Interviewer: The target is a NUDIX domain-containing protein from Thermoplasmata, with this sequence: MRPFFTIDMEDYDDSDPVLYQPASRGIIWKNGKLALIRSVKYGYYKFPGGGVEEDETLIDALIREIREETGLEVIRTSIHEYGMSKRREKGIWDYVLDQDSYYYICDVSDKTYRQKLTKHEKEAKFILEYADPETAIEANERYLKRDHKVAIDRDTRVLRILAHEH

The starting design is an 85-residue minibinder: LSPEELMRLFERHLRHIPEIFEFPDLRRKLSQEIRDQVDRVFAGYREIVARRINSVATLARALREAREAHAAVERGLDEAEAAEQ

In silico complex, binder last:
């Protein structure tokens, strides 16, 4: 899968333990708009997706996370690789998060399911919203001026890549 | 379970607990007792990595403590939500 970029915060030292977390993220175009997660509470957009569990593949995690966050059913045969990003930063306990995010272009069926949000996703008030990349970029740039979260910076960079290619 | 399998399960909890703590509203709902319990789990992880511990007994204990801390966080949030009703 082609590498997009690396975001290394360099806010840690060599003695800090490293937790590796692969993640799968979906790029879903429908009627010329992206299926995104909007945090109503914080005002940012993200690609639907999340961390890979110990007993699943990147593709299984992609399908599971999209269903849980958006209620959408991914068509497995439509999935193809797009690119990946690397992220390294220190958490609130003295450990390093080393996260590779794998982005897949995929289609969804007409079936929908109830969202199954985690406690932190409910706190952020996640909803499915179809948006132009430019709309999501503008919202995320406003958010990042207030609170520079690496995860939102990462997805905003991917949105810019898509806006240039689309 | 092998030491490798125990370490994987331990790290699973270590990846999930911080997600909750990065949200200030959720963090404020948790007691200091729960936070101290989580702190001990991460201190144990640092020691295991630093000393390259590969003992089934030590890793199994670390896993139990991580699982208990994760469950305590989840229960604490459920109790705080119920109190807000």
């Amino acid at each position: 899968m082609r590498p997009f970029f690396t975001i290394d915060m360099e806010d840690y030292d060599d003695s800090d333990p490293v937790l590796y977390q692969p993640a799968s993220r979906g790029i879903i175009w429908k009627n010329g708009k992206l299926a995104l997660i909007r945090s109503v509470k914080y005002g940012y957009y993200k690609f639907p997706g999340g961390g890979v569990e110990e007993d699943e593949t990147l593709i299984d995690a992609l399908i599971r996370e999209i269903r849980e966050e958006t209620g959408l059913e991914v068509i497995r045969t439509s999935i193809h690789e797009y690119g990946m990003s690397k992220r390294r930063e220190k958490g609130i306990w003295d450990y390093v998060l080393d996260q590779d995010s794998y982005y897949y272009i995929c289609d969804v069926s007409d079936k929908t399911y109830r969202q199954k949000l985690t406690k932190h996703e409910k706190e952020a008030k996640f909803i499915l919203e179809y948006a132009d990349p430019e709309t999501a970029i503008e919202a995320n740039e406003r958010y990042l001026k207030r609170d520079h979260k690496v995860a939102i910076d990462r997805d905003t960079r991917v949105l810019r890549i898509l806006a240039h290619e689309h | 379970l092998s030491p490798e399998e125990l370490m994987r399960l331990f790290e699973r909890h270590l990846r999930h607990i911080p997600e909750i703590f990065e949200f200030p509203d959720l963090r404020r709902k948790l007691s200091q007792e729960i936070r101290d319990q989580v702190d001990r789990v991460f201190a144990g992880y640092r020691e295991i990595v630093a000393r390259r511990i590969n003992s089934v007994a030590t890793l199994a204990r670390a896993l139990r403590e991580a699982r208990e801390a994760h469950a305590a966080v989840e229960r604490g949030l459920d109790e705080a939500e119920a109190a807000e009703q």

Where do they meet?

Designer: Every structure here is predicted, and every binding outcome is computed from those structures, not measured. The binder's first and third helices cover a largely hydrophobic patch formed by target Pro17, Leu19, Trp93 and Tyr95, with first-helix arginines reaching target Glu53 and Glu54. A binder loop and the second helix meet target Lys41, Tyr42, His120 and Glu123, while the fourth helix pairs acidic side chains with target Lys119.

Interviewer: What happens with methionine in place of the binder's Leu26 and histidine in place of Glu74?

Designer: Computed binding goes down sharply. Leu26 rests against target His120 and Glu123, and Glu74 forms a salt bridge with target Lys119. A mostly neutral histidine would probably lose that attraction, but the variant has no reliable modelled placement, so its contacts are unknown.

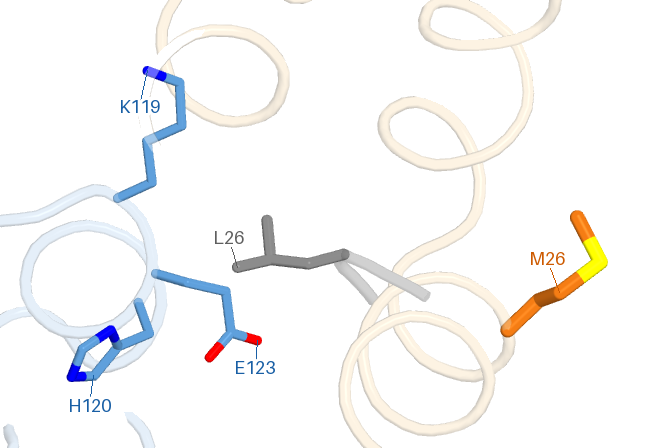
Methionine (orange) in place of binder Leu26 (gray), laid onto the earlier pose, with target Lys119, His120 and Glu123 in blue. Only one of the repeated predictions is pictured each time, with dashes for its possible hydrogen bonds; the text follows the consensus of the predictions, so the two can differ.

Interviewer: And glycine in place of Glu11, with lysine in place of Asp39?

Designer: The pair is predicted to destabilize the complex greatly, leaving no trustworthy pose. Glu11 lies against target Leu19, and Asp39 hydrogen-bonds to target Trp93. Glycine may loosen the first helix, and lysine's side chain cannot accept that bond, so either could be responsible.

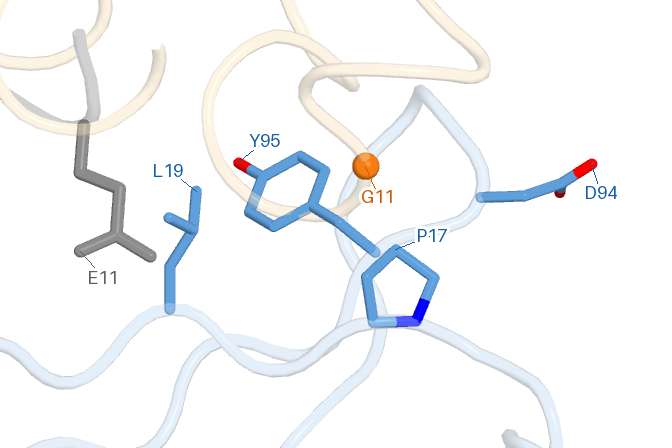
Glycine in place of binder Glu11, laid onto the earlier pose, with target Pro17, Leu19, Asp94 and Tyr95.

Interviewer: What about alanine in place of Pro18 and tyrosine in place of Phe23?

Designer: Computed binding goes up, making this the incumbent, the design that further substitutions build on. Ala18 keeps proline's contact with target Tyr95 but not Trp93. In the loop, Tyr23 touches target Tyr42 and His120 as phenylalanine does, while binder Glu19 gains a hydrogen bond to that histidine. Alanine may suit the helix better, though the credit cannot be divided.

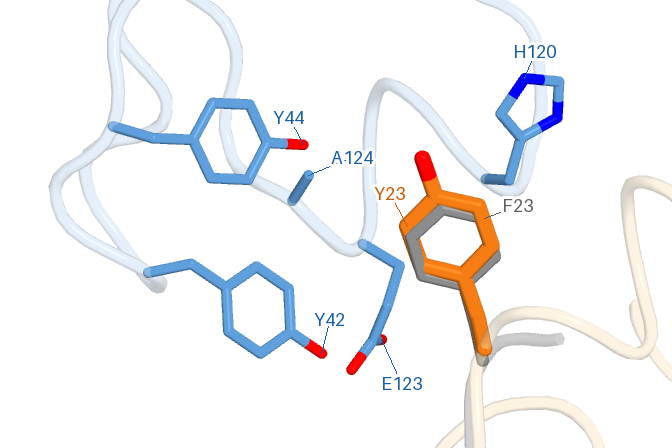
Tyrosine in place of binder Phe23, with target Tyr42, His120 and Glu123.

Interviewer: Alanine in place of Leu9, and lysine in place of Arg12?

Designer: That variant is inferior by the score. Position 9 only grazes target Glu54 either way, and lysine retains arginine's salt bridge with target Glu53, so the contacts do not explain the loss.

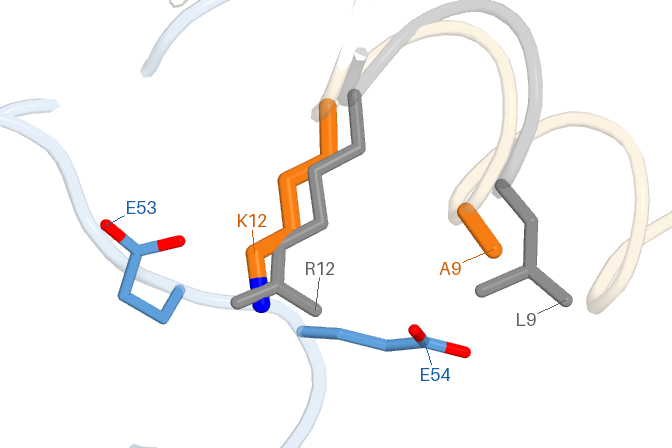
Lysine in place of binder Arg12 and alanine in place of Leu9, with target Glu53 and Glu54.

Interviewer: How about asparagine in place of Tyr23, with glutamate in place of Asp39?

Designer: This is predicted to boost binding, and both carry forward. Asn23 trades aromatic packing for a hydrogen bond to target Tyr42, while Glu39 leans on target Trp93 instead of hydrogen-bonding to it. Binder Asp25 also gains a hydrogen bond to Tyr42, and binder Glu22 to target Tyr95. A smaller loop residue may let these polar groups settle closer.

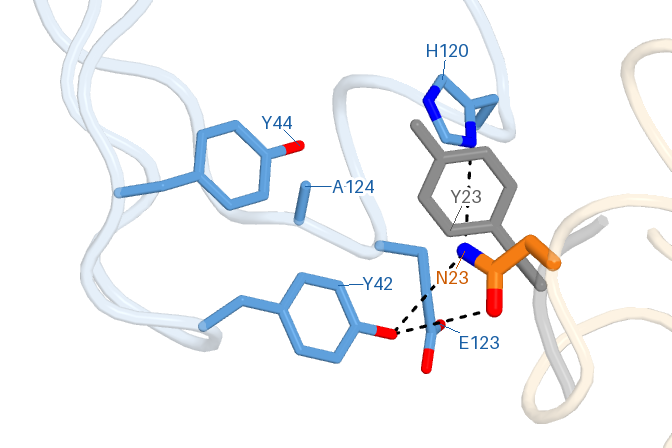
Asparagine in place of binder Tyr23, with target Tyr42, His120 and Glu123.

Interviewer: Leucine in place of Glu11, with aspartate in place of Glu39?

Designer: Computed binding goes down steeply. The old residues touch target Leu19 and Trp93 respectively, and the variant cannot be placed with confidence. Since earlier designs accommodate Asp39, suspicion falls on Leu11.

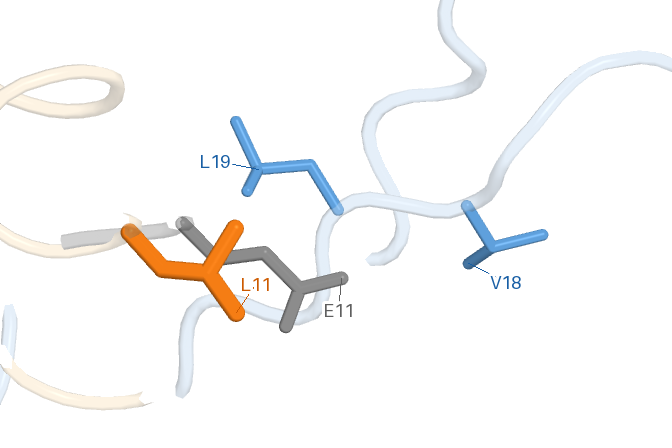
Leucine in place of binder Glu11, with target Val18 and Leu19.

Interviewer: And proline in place of Glu19, again with aspartate in place of Glu39?

Designer: It is far inferior by the score. Asp39 recovers its hydrogen bond to target Trp93, and position 19 still just brushes target His120. However, binder Asn23 switches from target Tyr42 to Glu123, and binder Lys29 loses its salt bridge to that glutamate. Proline, lacking a backbone amide hydrogen, may distort the first helix and shift what follows.

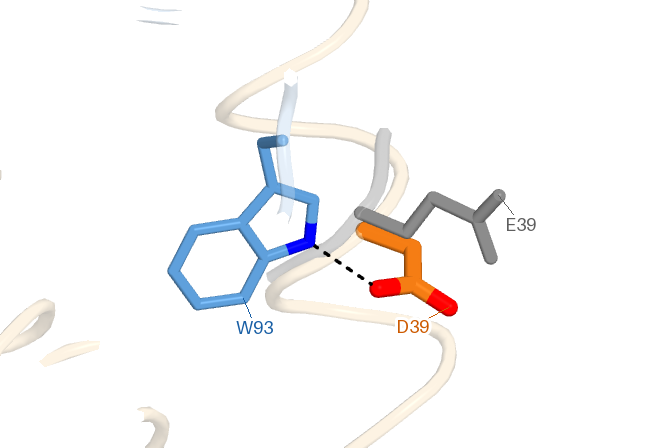
Aspartate in place of binder Glu39, with target Trp93.

Interviewer: What does leucine in place of Glu11 do alongside tryptophan in place of Tyr45?

Designer: Together they are predicted to diminish binding greatly. On the third helix, Trp45 gives up tyrosine's hydrogen bond to the backbone of target Val18 but spreads across Pro17, Val18, Leu19 and Tyr95. Meanwhile Leu11 hardly reaches target Leu19, and binder Leu14 loses it, suggesting that the first helix sits less snugly.

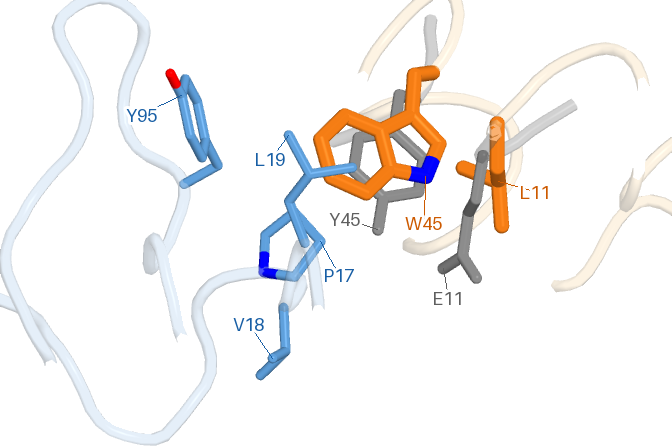
Tryptophan in place of binder Tyr45 and leucine in place of Glu11, with target Pro17, Val18, Leu19 and Tyr95.

Interviewer: Lysine in place of Arg12, with alanine in place of Lys29?

Designer: Computed binding goes down. Lys12 now only skims target Glu53 and Glu54, and Ala29 cannot replace the salt bridge to target Glu123. Losing charge pairing on these acidic surfaces is a plausible cause.

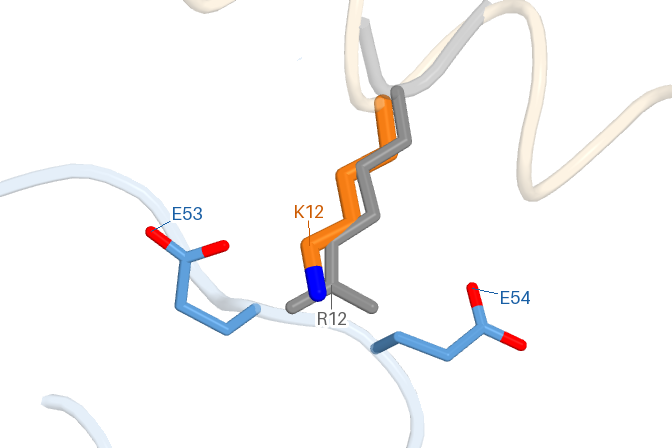
Lysine in place of binder Arg12, with target Glu53 and Glu54.

Interviewer: What about tryptophan in place of Asp25 and isoleucine in place of Tyr45?

Designer: They are predicted to destabilize the complex severely, and no dependable pose emerges. Asp25 pairs with target Lys41 and hydrogen-bonds to Tyr42, a role ill suited to a bulky neutral ring. Isoleucine lacks the hydroxyl that tyrosine offers the backbone of target Val18. Either loss could matter.

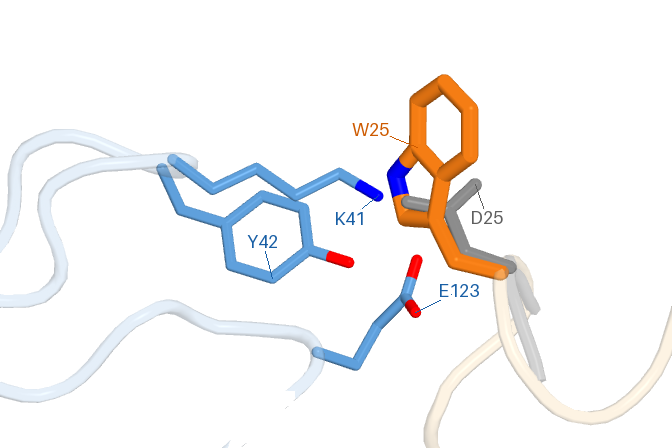
Tryptophan in place of binder Asp25, laid onto the earlier pose, with target Lys41, Tyr42 and Glu123.

Interviewer: Arginine in place of Glu5, with tryptophan in place of Tyr45?

Designer: Computed binding is essentially unchanged, so the incumbent stays. Unlike Glu5, which has no lasting contact, Arg5 forms salt bridges with target Glu54 and Asp55, and Trp45 again covers the wider patch. But binder Ala18 loses target Tyr95, and binder Asp25 no longer rests on target Glu123. Gains and losses may cancel.

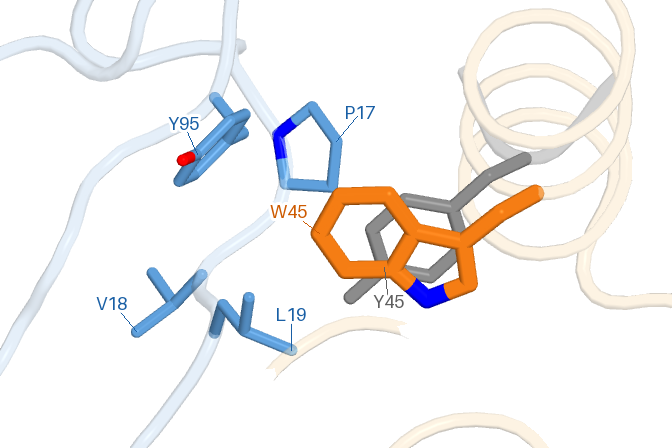
Tryptophan in place of binder Tyr45, with target Pro17, Val18, Leu19 and Tyr95.

Interviewer: And lysine in place of Arg15, with serine in place of Asn23?

Designer: This variant is inferior by the score. Lys15 keeps the hydrogen bond to the backbone of target Tyr20 but loses Leu19 and Gln21, which arginine's broad, flat end probably serves better. Ser23 bonds to target Glu123 instead of Tyr42, and binder Lys29 loses its salt bridge, so the loop may share the blame.

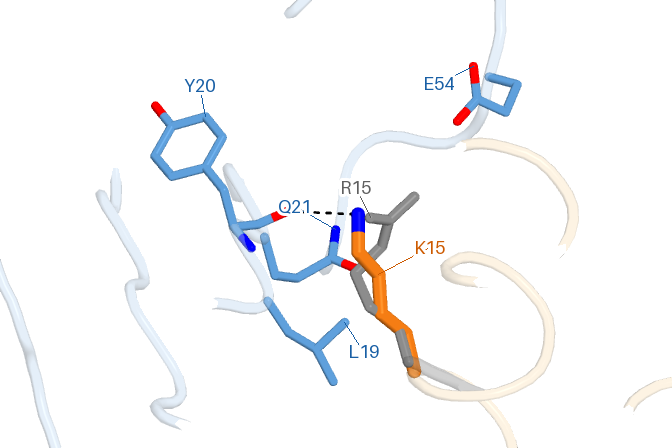
Lysine in place of binder Arg15, with target Leu19, Tyr20, Gln21 and Glu54.

Interviewer: Proline in place of Phe21, and histidine in place of Glu74?

Designer: The combination is predicted to diminish binding. Pro21 still touches target Ile92 and Trp93, but His74 lets go of target Lys119, and binder Glu22 and Asp25 lose their hydrogen bonds to target Tyr95 and Tyr42. New salt bridges from binder Arg46 to target Asp16 and Asp94 apparently do not compensate.

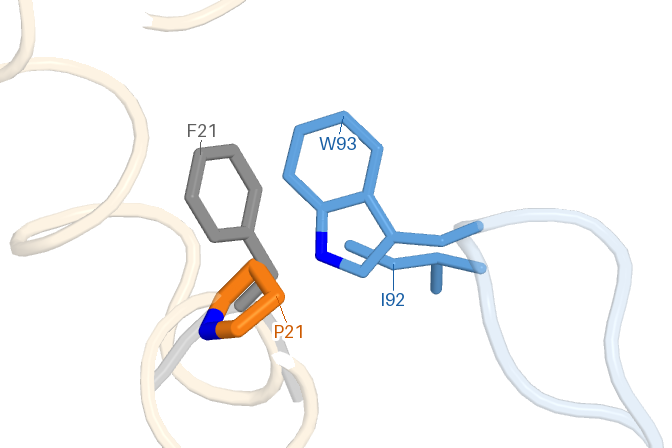
Proline in place of binder Phe21, with target Ile92 and Trp93.

Interviewer: What follows from phenylalanine in place of Glu11 and glutamine in place of Arg46?

Designer: Computed binding goes down a long way, and the pose becomes uncertain. In the incumbent, Arg46 lies along target Pro17 and Asp94 and hydrogen-bonds to the backbone of Trp93. Glutamine may be too short for that, or phenylalanine may fit poorly beside target Leu19.

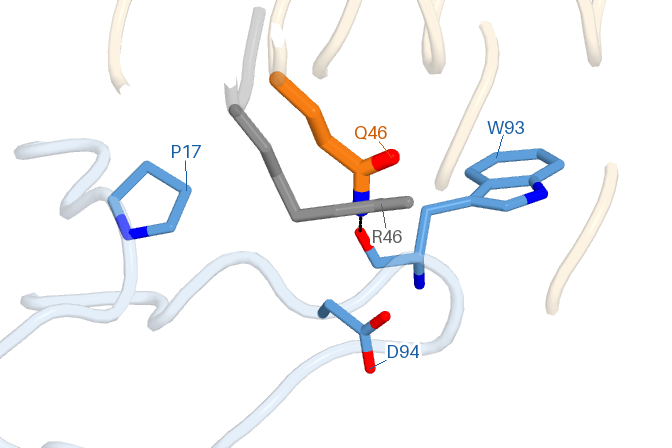
Glutamine in place of binder Arg46, with target Pro17, Trp93 and Asp94.

Interviewer: Tyrosine in place of Arg8, with glutamine in place of Leu26?

Designer: That is far inferior by the score, with no credible placement. Tyrosine cannot reproduce Arg8's salt bridge to target Glu54, and polar glutamine may sit less comfortably than leucine against target His120 and Glu123.

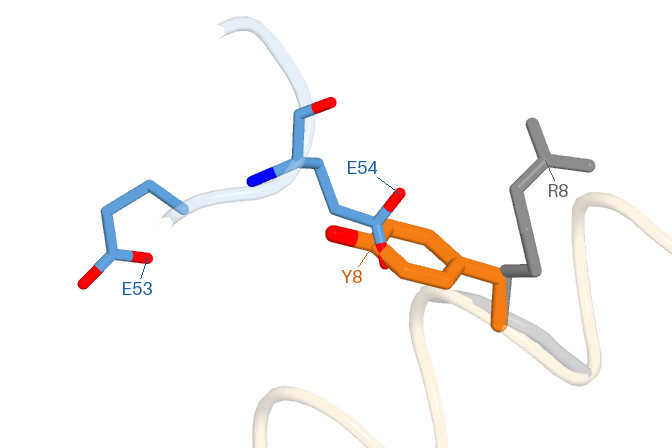
Tyrosine in place of binder Arg8, laid onto the earlier pose, with target Glu53 and Glu54.

Interviewer: And aspartate in place of Glu39, with tryptophan in place of Tyr45?

Designer: This pair is predicted to stabilize the complex, and the variant becomes the incumbent. Asp39 hydrogen-bonds to target Trp93 where glutamate only touches it, and Trp45 exchanges tyrosine's hydrogen bond for packing across target Pro17, Val18, Leu19 and Tyr95. Neither substitution brings a gain with its earlier partners, so they may complement each other, or those partners may mask a benefit.

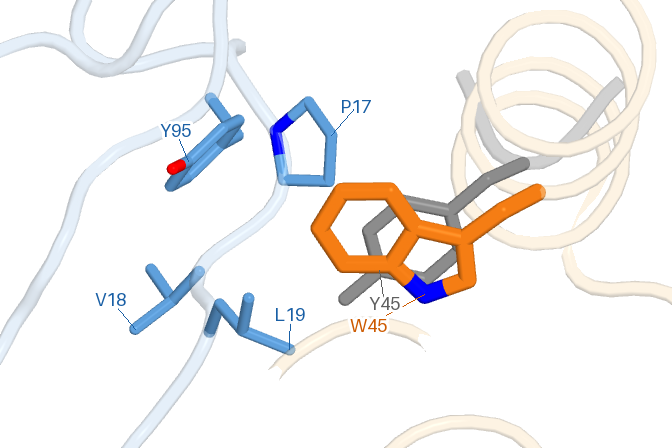
Tryptophan in place of binder Tyr45, with target Pro17, Val18, Leu19 and Tyr95.

Interviewer: Leucine in place of Asn23, with phenylalanine in place of Trp45?

Designer: Computed binding goes down. The smaller ring keeps target Pro17 and Leu19 but loses Val18 and Tyr95. Leu23 nestles against target Tyr42, His120 and Glu123, yet the hydrogen bonds to Tyr42 from binder positions 23 and 25 vanish. Both changes could contribute.

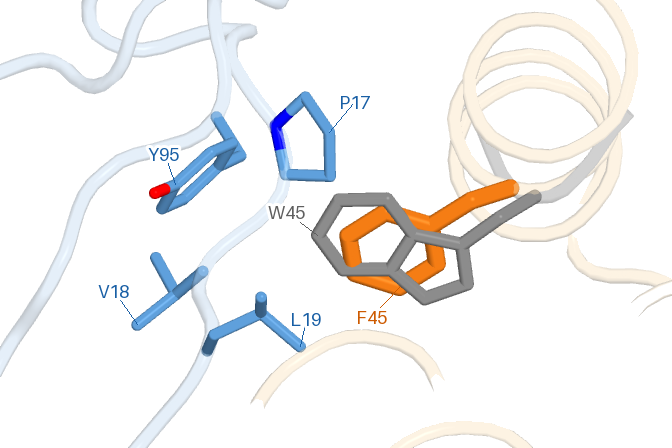
Phenylalanine in place of binder Trp45, with target Pro17, Val18, Leu19 and Tyr95.

Interviewer: Which design comes out best overall?

Designer: The one with alanine in place of Pro18, asparagine in place of Phe23 and tryptophan in place of Tyr45, with position 39 back at aspartate. It is far superior to the start by the score, and its interface is confidently predicted. Its sequence is: LSPEELMRLFERHLRHIAEIFENPDLRRKLSQEIRDQVDRVFAGWREIVARRINSVATLARALREAREAHAAVERGLDEAEAAEQ

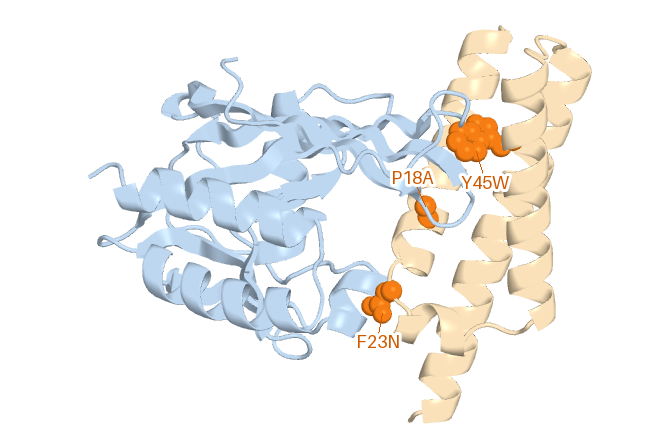
The final complex, with the target pale blue, the binder pale orange and side chains that differ from the start as orange spheres.

Interviewer: So what does this target want from a binder?

Designer: The predictions favor broad hydrophobic cover of target Pro17, Leu19, Trp93 and Tyr95, supplied by binder Leu14, Phe21, Phe42 and a large aromatic at 45, with Asp39 and Arg46 adding hydrogen bonds. They also favor arginine at binder position 15 for target Tyr20 and Gln21, and small hydrogen-bonding residues at 23 and 25 for target Tyr42. Around these lie complementary charges: binder Arg12 and Lys29 face target Glu53 and Glu123, while binder Asp25 and Glu74 face target Lys41 and Lys119.

Because the substitutions come in pairs, single-position lessons remain inferences. Still, the predictions argue against proline at binder positions 19 or 21, removing those charges, or replacing Leu26. They most consistently favor keeping Glu11: every variant with glycine, leucine or phenylalanine there fares far worse, although its contact with target Leu19 does not explain why.